Editing a nanobody against a Priestia HEAT repeat protein

The surface covered by the nanobody was a largely helical patch on a HEAT repeat domain-containing protein from Priestia, where phenylalanine rings lay beside an arginine and glutamates. All structures and outcomes were computational predictions, not experimental measurements.

Target sequence: MLLDKLKKELNNGGLENALDTIEKIGLMQDYTTVPTLINYLVSTNNNMLRDALAIALADIGDHQAIEPLIGLLKSPKTLKSRGTLLYALESFNCSNYAELITELLFENNFEVSRQAFILLEAQMLHISNDVKTECIKRIKQELRKTPDKVQFLTESIDLFLDN

Starting nanobody sequence: QVQLVESGGGLVQAGGSLRLSCAASGRIPSDYVVGWFRQAPGKERDIVAAIVWYPPMTYYADSVKGRFTISRDNAKNTVYLQMNSLKPEDTAVYYCNAAPLSSSDYSGRGSWGQGTQVTVSS

Backbone model:
Amino acid sequence: MLLDKLKKELNNGGLENALDTIEKIGLMQDYTTVPTLINYLVSTNNNMLRDALAIALADIGDHQAIEPLIGLLKSPKTLKSRGTLLYALESFNCSNYAELITELLFENNFEVSRQAFILLEAQMLHISNDVKTECIKRIKQELRKTPDKVQFLTESIDLFLDN
Amino acid sequence: QVQLVESGGGLVQAGGSLRLSCAASGRIPSDYVVGWFRQAPGKERDIVAAIVWYPPMTYYADSVKGRFTISRDNAKNTVYLQMNSLKPEDTAVYYCNAAPLSSSDYSGRGSWGQGTQVTVSS
């Protein structure tokens, strides 16, 4: 029912109504909607719609959303909207992608760098020691190149060491 | 809404130093950015430096890199701007702003202070 309503709203260009319907779908936690929400998530060029879909998928929590969300972090079309994608991933165990998320610490966009830090913090108990060692090494390499980021990158190293 | 009060401005000789303070009336949320901006006569207000509250992340305009340092004191809800090697072109009214770190806008829709004058004489 809500999914049929969403399809009609998107076909008719009713973005504000579609955003409201997406929020309701997420709150209902209906796992049967997940494949359709993922298809909209990966196909849209509208940042507001993508953000709403990512949040709804995080509310549902179905692990099918992990790889589509990770794939979008690498897509050129999300360069200005990755903060919400990283926020949505906090609802999942995405610790297998710790090295990718570590590279996002080095972004000049403060929201992306911050959300990458917060996401790594949420994943830390699930990251293997071998992967932590590789992430620390990578951060140390970047720290040597970017003295203006010393405080943030030192905090990022400490995040891996204290867990 | 958090109220901000700037202080520490004044008259200084070129090559000198000043430390500006931006005191907030209450606790600054962890996802906020506090920025220093300046406006010289007849010019637009320009960003000088910014700090994200948690984790601490800093930004500096190219014109001040290596000379200015932004920092925060969490216990005092205060942000500082240490200005070293001051030049006459640093003369401006300095404002602080606190706003959420949203993905869409750093335009300063948050709280502004009333400003503090910095004058650098040659």

Residues were numbered sequentially along each chain, without an antibody numbering scheme. In the starting model, the binder's CDR2 loop lay across target Phe110, Arg114, Phe117 and Phe152, while CDR3 reached target Phe110, Glu111 and Arg114. Each variant was made from, and compared with, the best design so far, called the parent.

1. Ser102His, in CDR3, was disfavored by the calculation. The serine had only grazed target Glu111, and with histidine the binder could not be placed with confidence. So faint an original contact did little to explain the loss.

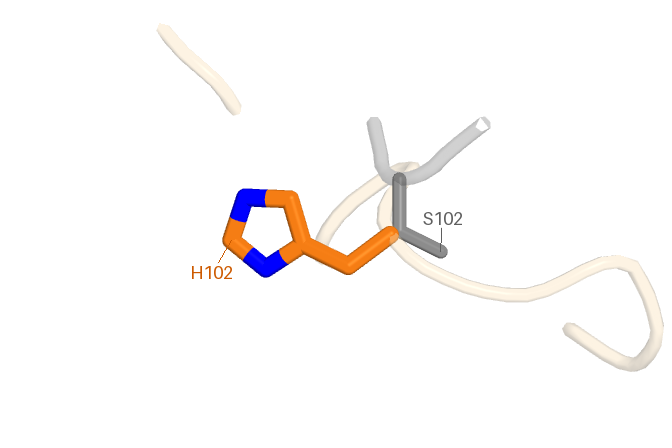
Ser102His overlaid on the parent's pose, with the old side chain gray and the new one orange; target residues, blue in close-ups, were too distant to draw. Each close-up shows one of several predicted models, with close polar atoms joined by dashes; the text follows the consensus of the predictions, so the two can differ.

2. Pro55Gln, in CDR2, was strongly disfavored. The proline had nestled among target Arg114, Phe117 and Phe152, and the variant gave no reliable binding geometry. A flexible, polar glutamine probably suited this partly aromatic site poorly, and the loop may also have needed proline's rigidity.

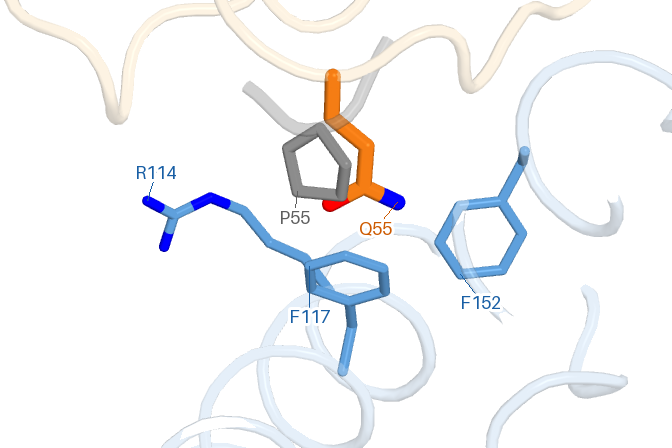
Pro55Gln overlaid on the parent's pose, with target Arg114, Phe117 and Phe152.

3. Leu101Ile, in CDR3, was neutral in the calculation, and the parent was kept. Isoleucine touched target Phe110 and Arg114 as leucine had, consistent with their similar size and hydrophobicity. Binder Pro55 lost contact with target Arg114, and binder Met57 with target Ser113, at no evident cost.

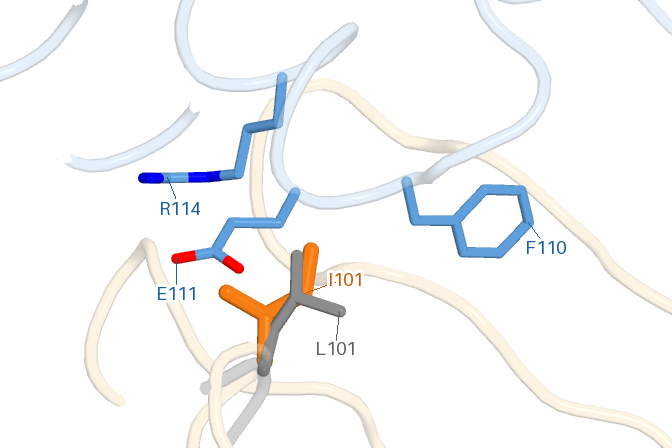
Leu101Ile with target Phe110, Glu111 and Arg114.

4. Val52Ser, in CDR2, was strongly favored by the calculation and became the parent. Valine had rested against target Phe110; serine kept that contact and also met target Arg114, forming a hydrogen bond that valine's side chain could not. The pose shifted, so that the backbone of binder Asp31 bonded to Arg114 and binder Val33 reached both Phe110 and Arg114. In exchange, binder Tyr54 gave up its backbone bond to Arg114 and its contact with target Ile118, and binder Pro56 left target Gln151. The small hydroxyl side chain probably helped CDR1 and CDR2 close around the arginine.

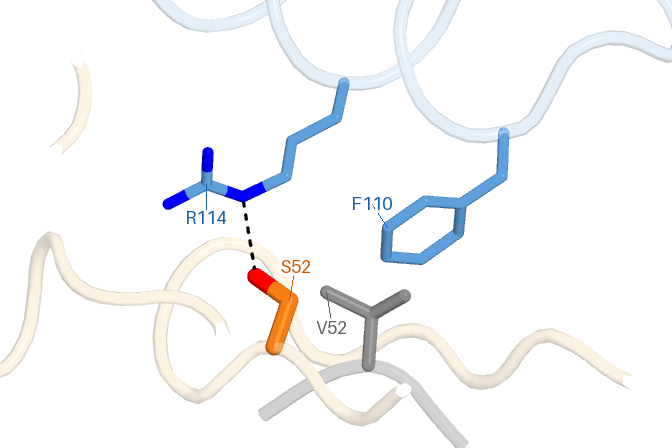
Val52Ser with target Phe110 and Arg114.

5. Val33Ile, in CDR1, was heavily disfavored against the new parent. Both side chains touched target Phe110 and Arg114, and binder Tyr54 even regained its backbone hydrogen bond to Arg114. The contacts did not explain the result, though the extra carbon may have crowded a snug site.

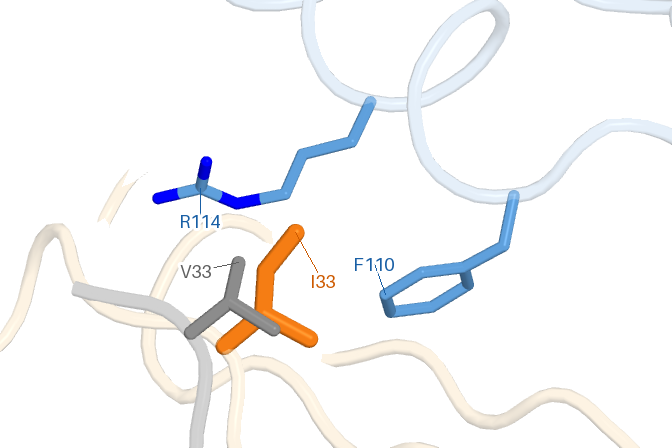
Val33Ile with target Phe110 and Arg114.

6. Ser102Phe was disfavored by the calculation. In this parent the CDR3 serine had no consistent partner, whereas phenylalanine leaned on target Phe110, and the backbone of binder Ser104 gained a hydrogen bond to target Glu111. Added contacts thus did not guarantee a better design, and the offsetting cost was not apparent.

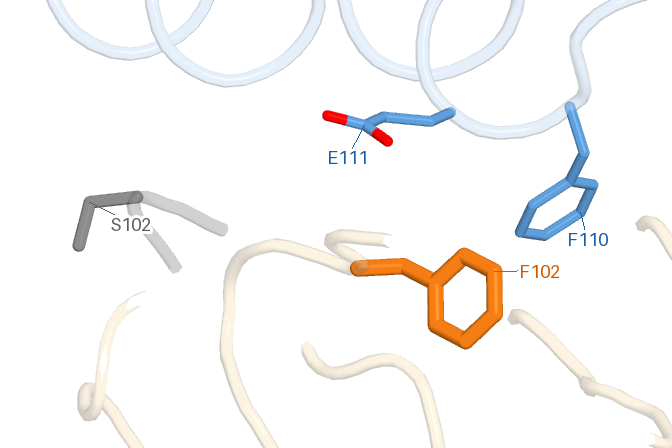
Ser102Phe with target Phe110 and Glu111, the parent overlaid on the variant's pose.

7. Ser102Lys was disfavored by a wide margin. Unlike serine, lysine reached target Tyr87, while neighboring binder Leu101 lost that ring and touched target Arg114. In CDR2, Pro55 lost target Ile118, Tyr54 recovered its backbone bond to Arg114, and Pro56 returned to target Gln151. The long side chain seemed to push the interface partly back toward its starting arrangement.

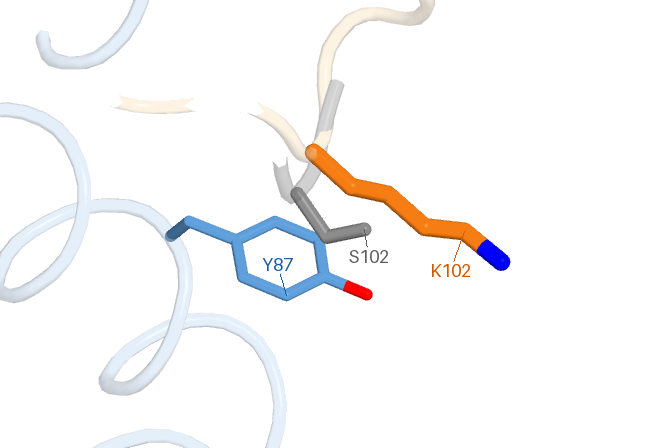
Ser102Lys with target Tyr87.

8. Ser52Gln was strongly disfavored, so serine stayed. Serine had fitted against target Phe110 and Arg114 and hydrogen-bonded to the latter, while the glutamine variant had no dependable placement. Glutamine can also form hydrogen bonds, which suggested that small size mattered here along with polarity.

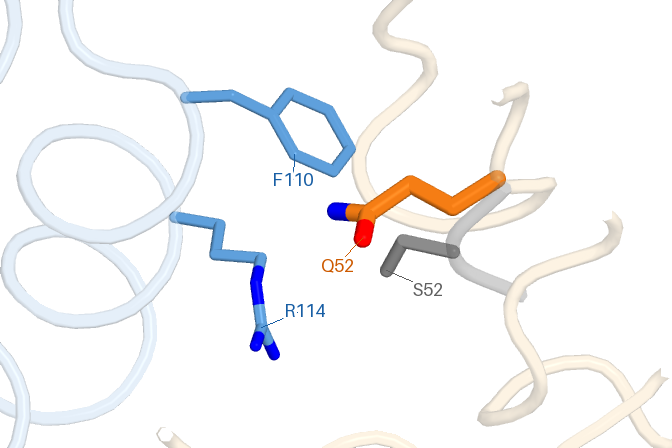
Ser52Gln with target Phe110 and Arg114.

9. Asp31Thr, in CDR1, was favored by the calculation and joined Ser52 in the parent. Both aspartate and threonine hydrogen-bonded to target Arg114 through the backbone, so the bond survived removal of the negative charge. The unchanged contact left the gain unexplained.

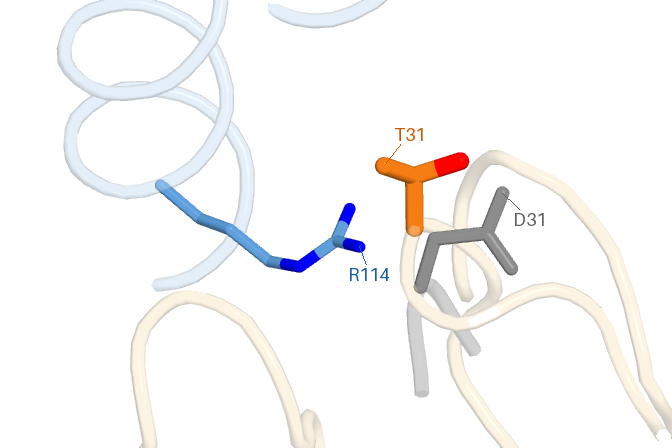
Asp31Thr with target Arg114.

10. Leu101Asn was disfavored relative to this parent. By now the CDR3 leucine lay among target Thr84, Tyr87, Glu111 and Gln115. Asparagine replaced that packing with a hydrogen bond to Thr84, and binder Ser102 lost a hydrogen bond that it made to Glu111 in this parent. The polar link apparently could not make up for leucine's broader nonpolar surface.

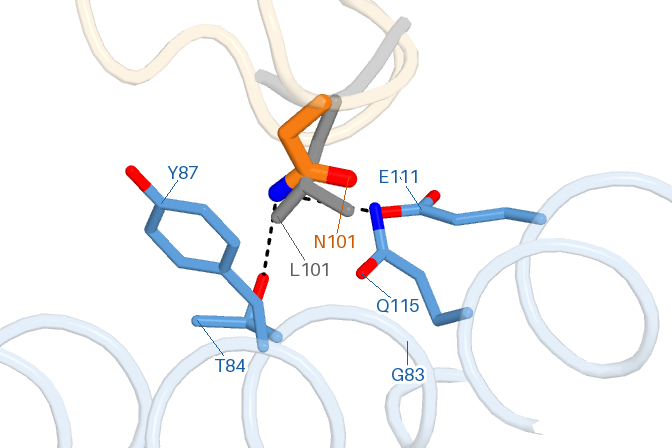
Leu101Asn with target Gly83, Thr84, Tyr87, Glu111 and Gln115.

11. Val33Ile, now alongside Thr31, was again strongly disfavored. Isoleucine retained valine's contacts with target Phe110 and Arg114, but binder Ser52 traded its packing against Arg114 for Phe110, and binder Ser102 and Ser103 lost their hydrogen bonds to target Glu111. The same outcome in two parents suggested little room for added bulk.

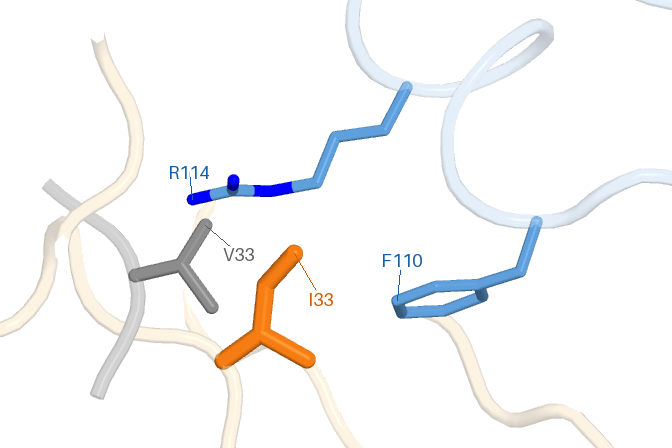
Val33Ile beside target Phe110 and Arg114.

12. Tyr54Arg, in CDR2, was sharply disfavored by the calculation. Tyrosine had lain against target Phe117 and Glu121 and hydrogen-bonded to the glutamate. Arginine could in principle pair with that acid, but no trustworthy model of the complex emerged. Opposite charge seemed an inadequate substitute for the aromatic ring.

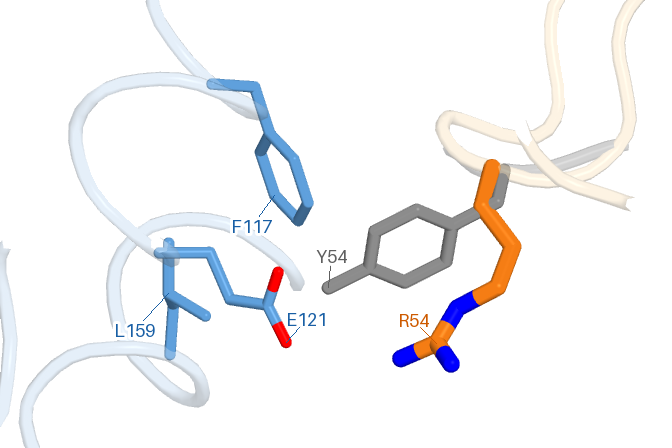
Tyr54Arg overlaid on the parent's pose, with target Phe117, Glu121 and Leu159.

13. Pro55Ser was strongly disfavored. Proline in this parent contacted target Arg114, Phe117, Ile118 and Phe152, and with serine the binder's position became uncertain. A small polar residue had now fared poorly, like the longer glutamine, which pointed to proline's nonpolar ring or its backbone constraint as the useful feature.

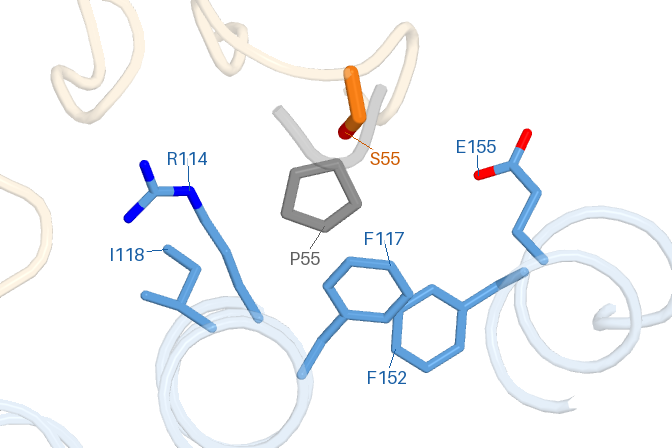
Pro55Ser overlaid on the parent's pose, with target Arg114, Phe117, Ile118, Phe152 and Glu155.

14. Ser102Asn came out heavily disfavored. The serine had hydrogen-bonded to target Glu111, whereas asparagine found no lasting partner. Losing that bond may have contributed, but larger residues had also been disfavored in parents that lacked it, so size or loop shape probably mattered too.

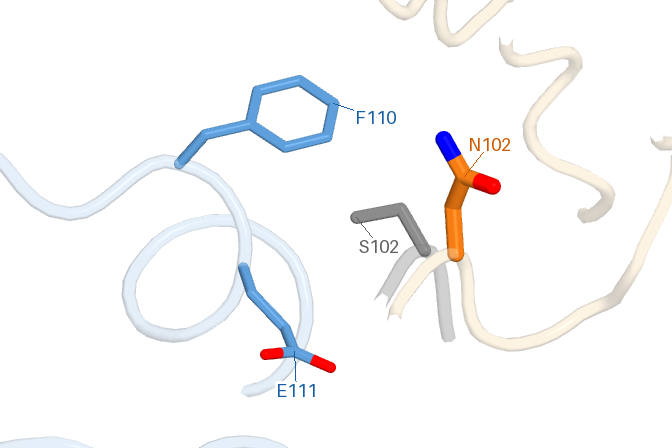
Ser102Asn with target Phe110 and Glu111.

15. Ser102Phe, repeated in the parent carrying Thr31, was this time strongly disfavored. The serine's hydrogen bond to target Glu111 disappeared, and the binder adopted another pose, with the backbone of its Phe102 bonded to target Arg82. The bulky ring was possibly hard to accommodate in the parent's arrangement.

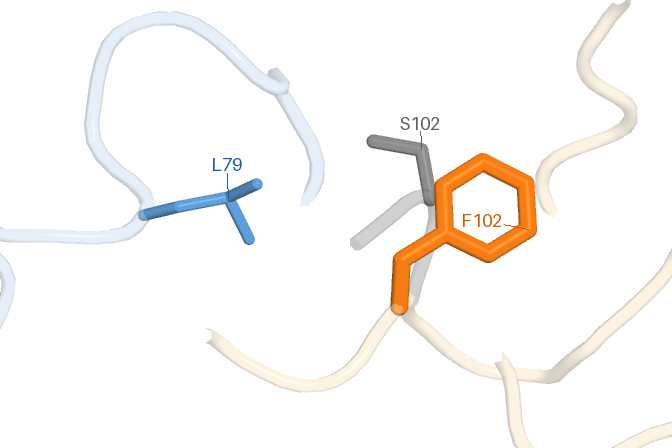
Ser102Phe with target Leu79, the parent overlaid on the variant's pose.

16. Tyr54Glu was strongly disfavored by the calculation. It took the binder's ring away from target Phe117 and put a negative charge near target Glu121, tyrosine's hydrogen-bond partner. Binder Ser52 also lost its hold on target Arg114, and binder Ser103 its backbone bond to target Glu111. Charge repulsion probably compounded the loss of aromatic packing.

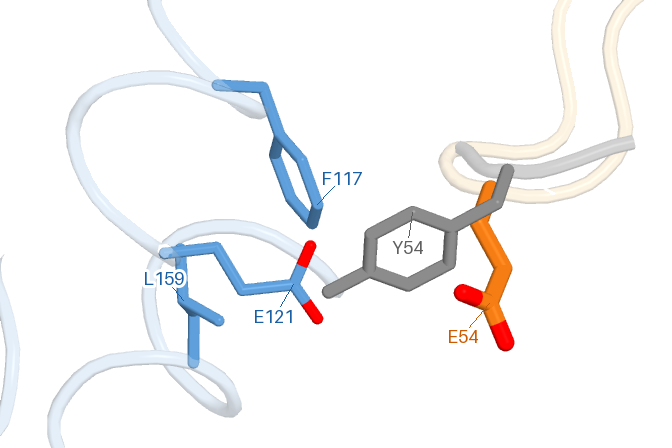
Tyr54Glu with target Phe117, Glu121 and Leu159.

The best design was variant 9, carrying Val52Ser + Asp31Thr. The calculation strongly favored it over the start, and its interface was predicted with moderate confidence.

Final nanobody sequence: QVQLVESGGGLVQAGGSLRLSCAASGRIPSTYVVGWFRQAPGKERDIVAAISWYPPMTYYADSVKGRFTISRDNAKNTVYLQMNSLKPEDTAVYYCNAAPLSSSDYSGRGSWGQGTQVTVSS

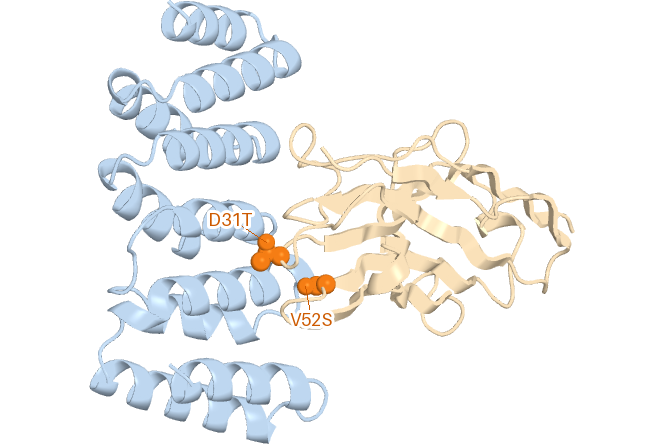
The final complex, with the target pale blue, the binder pale orange and the side chains of Val52Ser + Asp31Thr as orange spheres.

Against this target, the predictions favored a binder that surrounded target Arg114 with neutral hydrogen-bond partners: a small Ser52 and the backbones of Thr31 and Pro100. They also favored covering the nearby nonpolar surface, with binder Val33, Ala50, Met57 and Tyr59 around target Phe110, and a compact, rigid Pro55 against target Phe117, Ile118 and Phe152. At binder position 54, tyrosine supplied both a ring for target Phe117 and a hydrogen bond for target Glu121.

In CDR3, the predictions favored a branched hydrophobic residue at 101, near target Thr84 and Tyr87, and a small serine at 102, which joined the Ser103 backbone in bonding to target Glu111. Binder Tyr106 touched target Ile55 and binder Arg109 formed a salt bridge with target Asp59, though neither was varied. The edits to avoid, by these predictions, were added bulk at binder positions 33, 52 and 102, a charge of either sign at 54, and polar replacements at 55 and 101.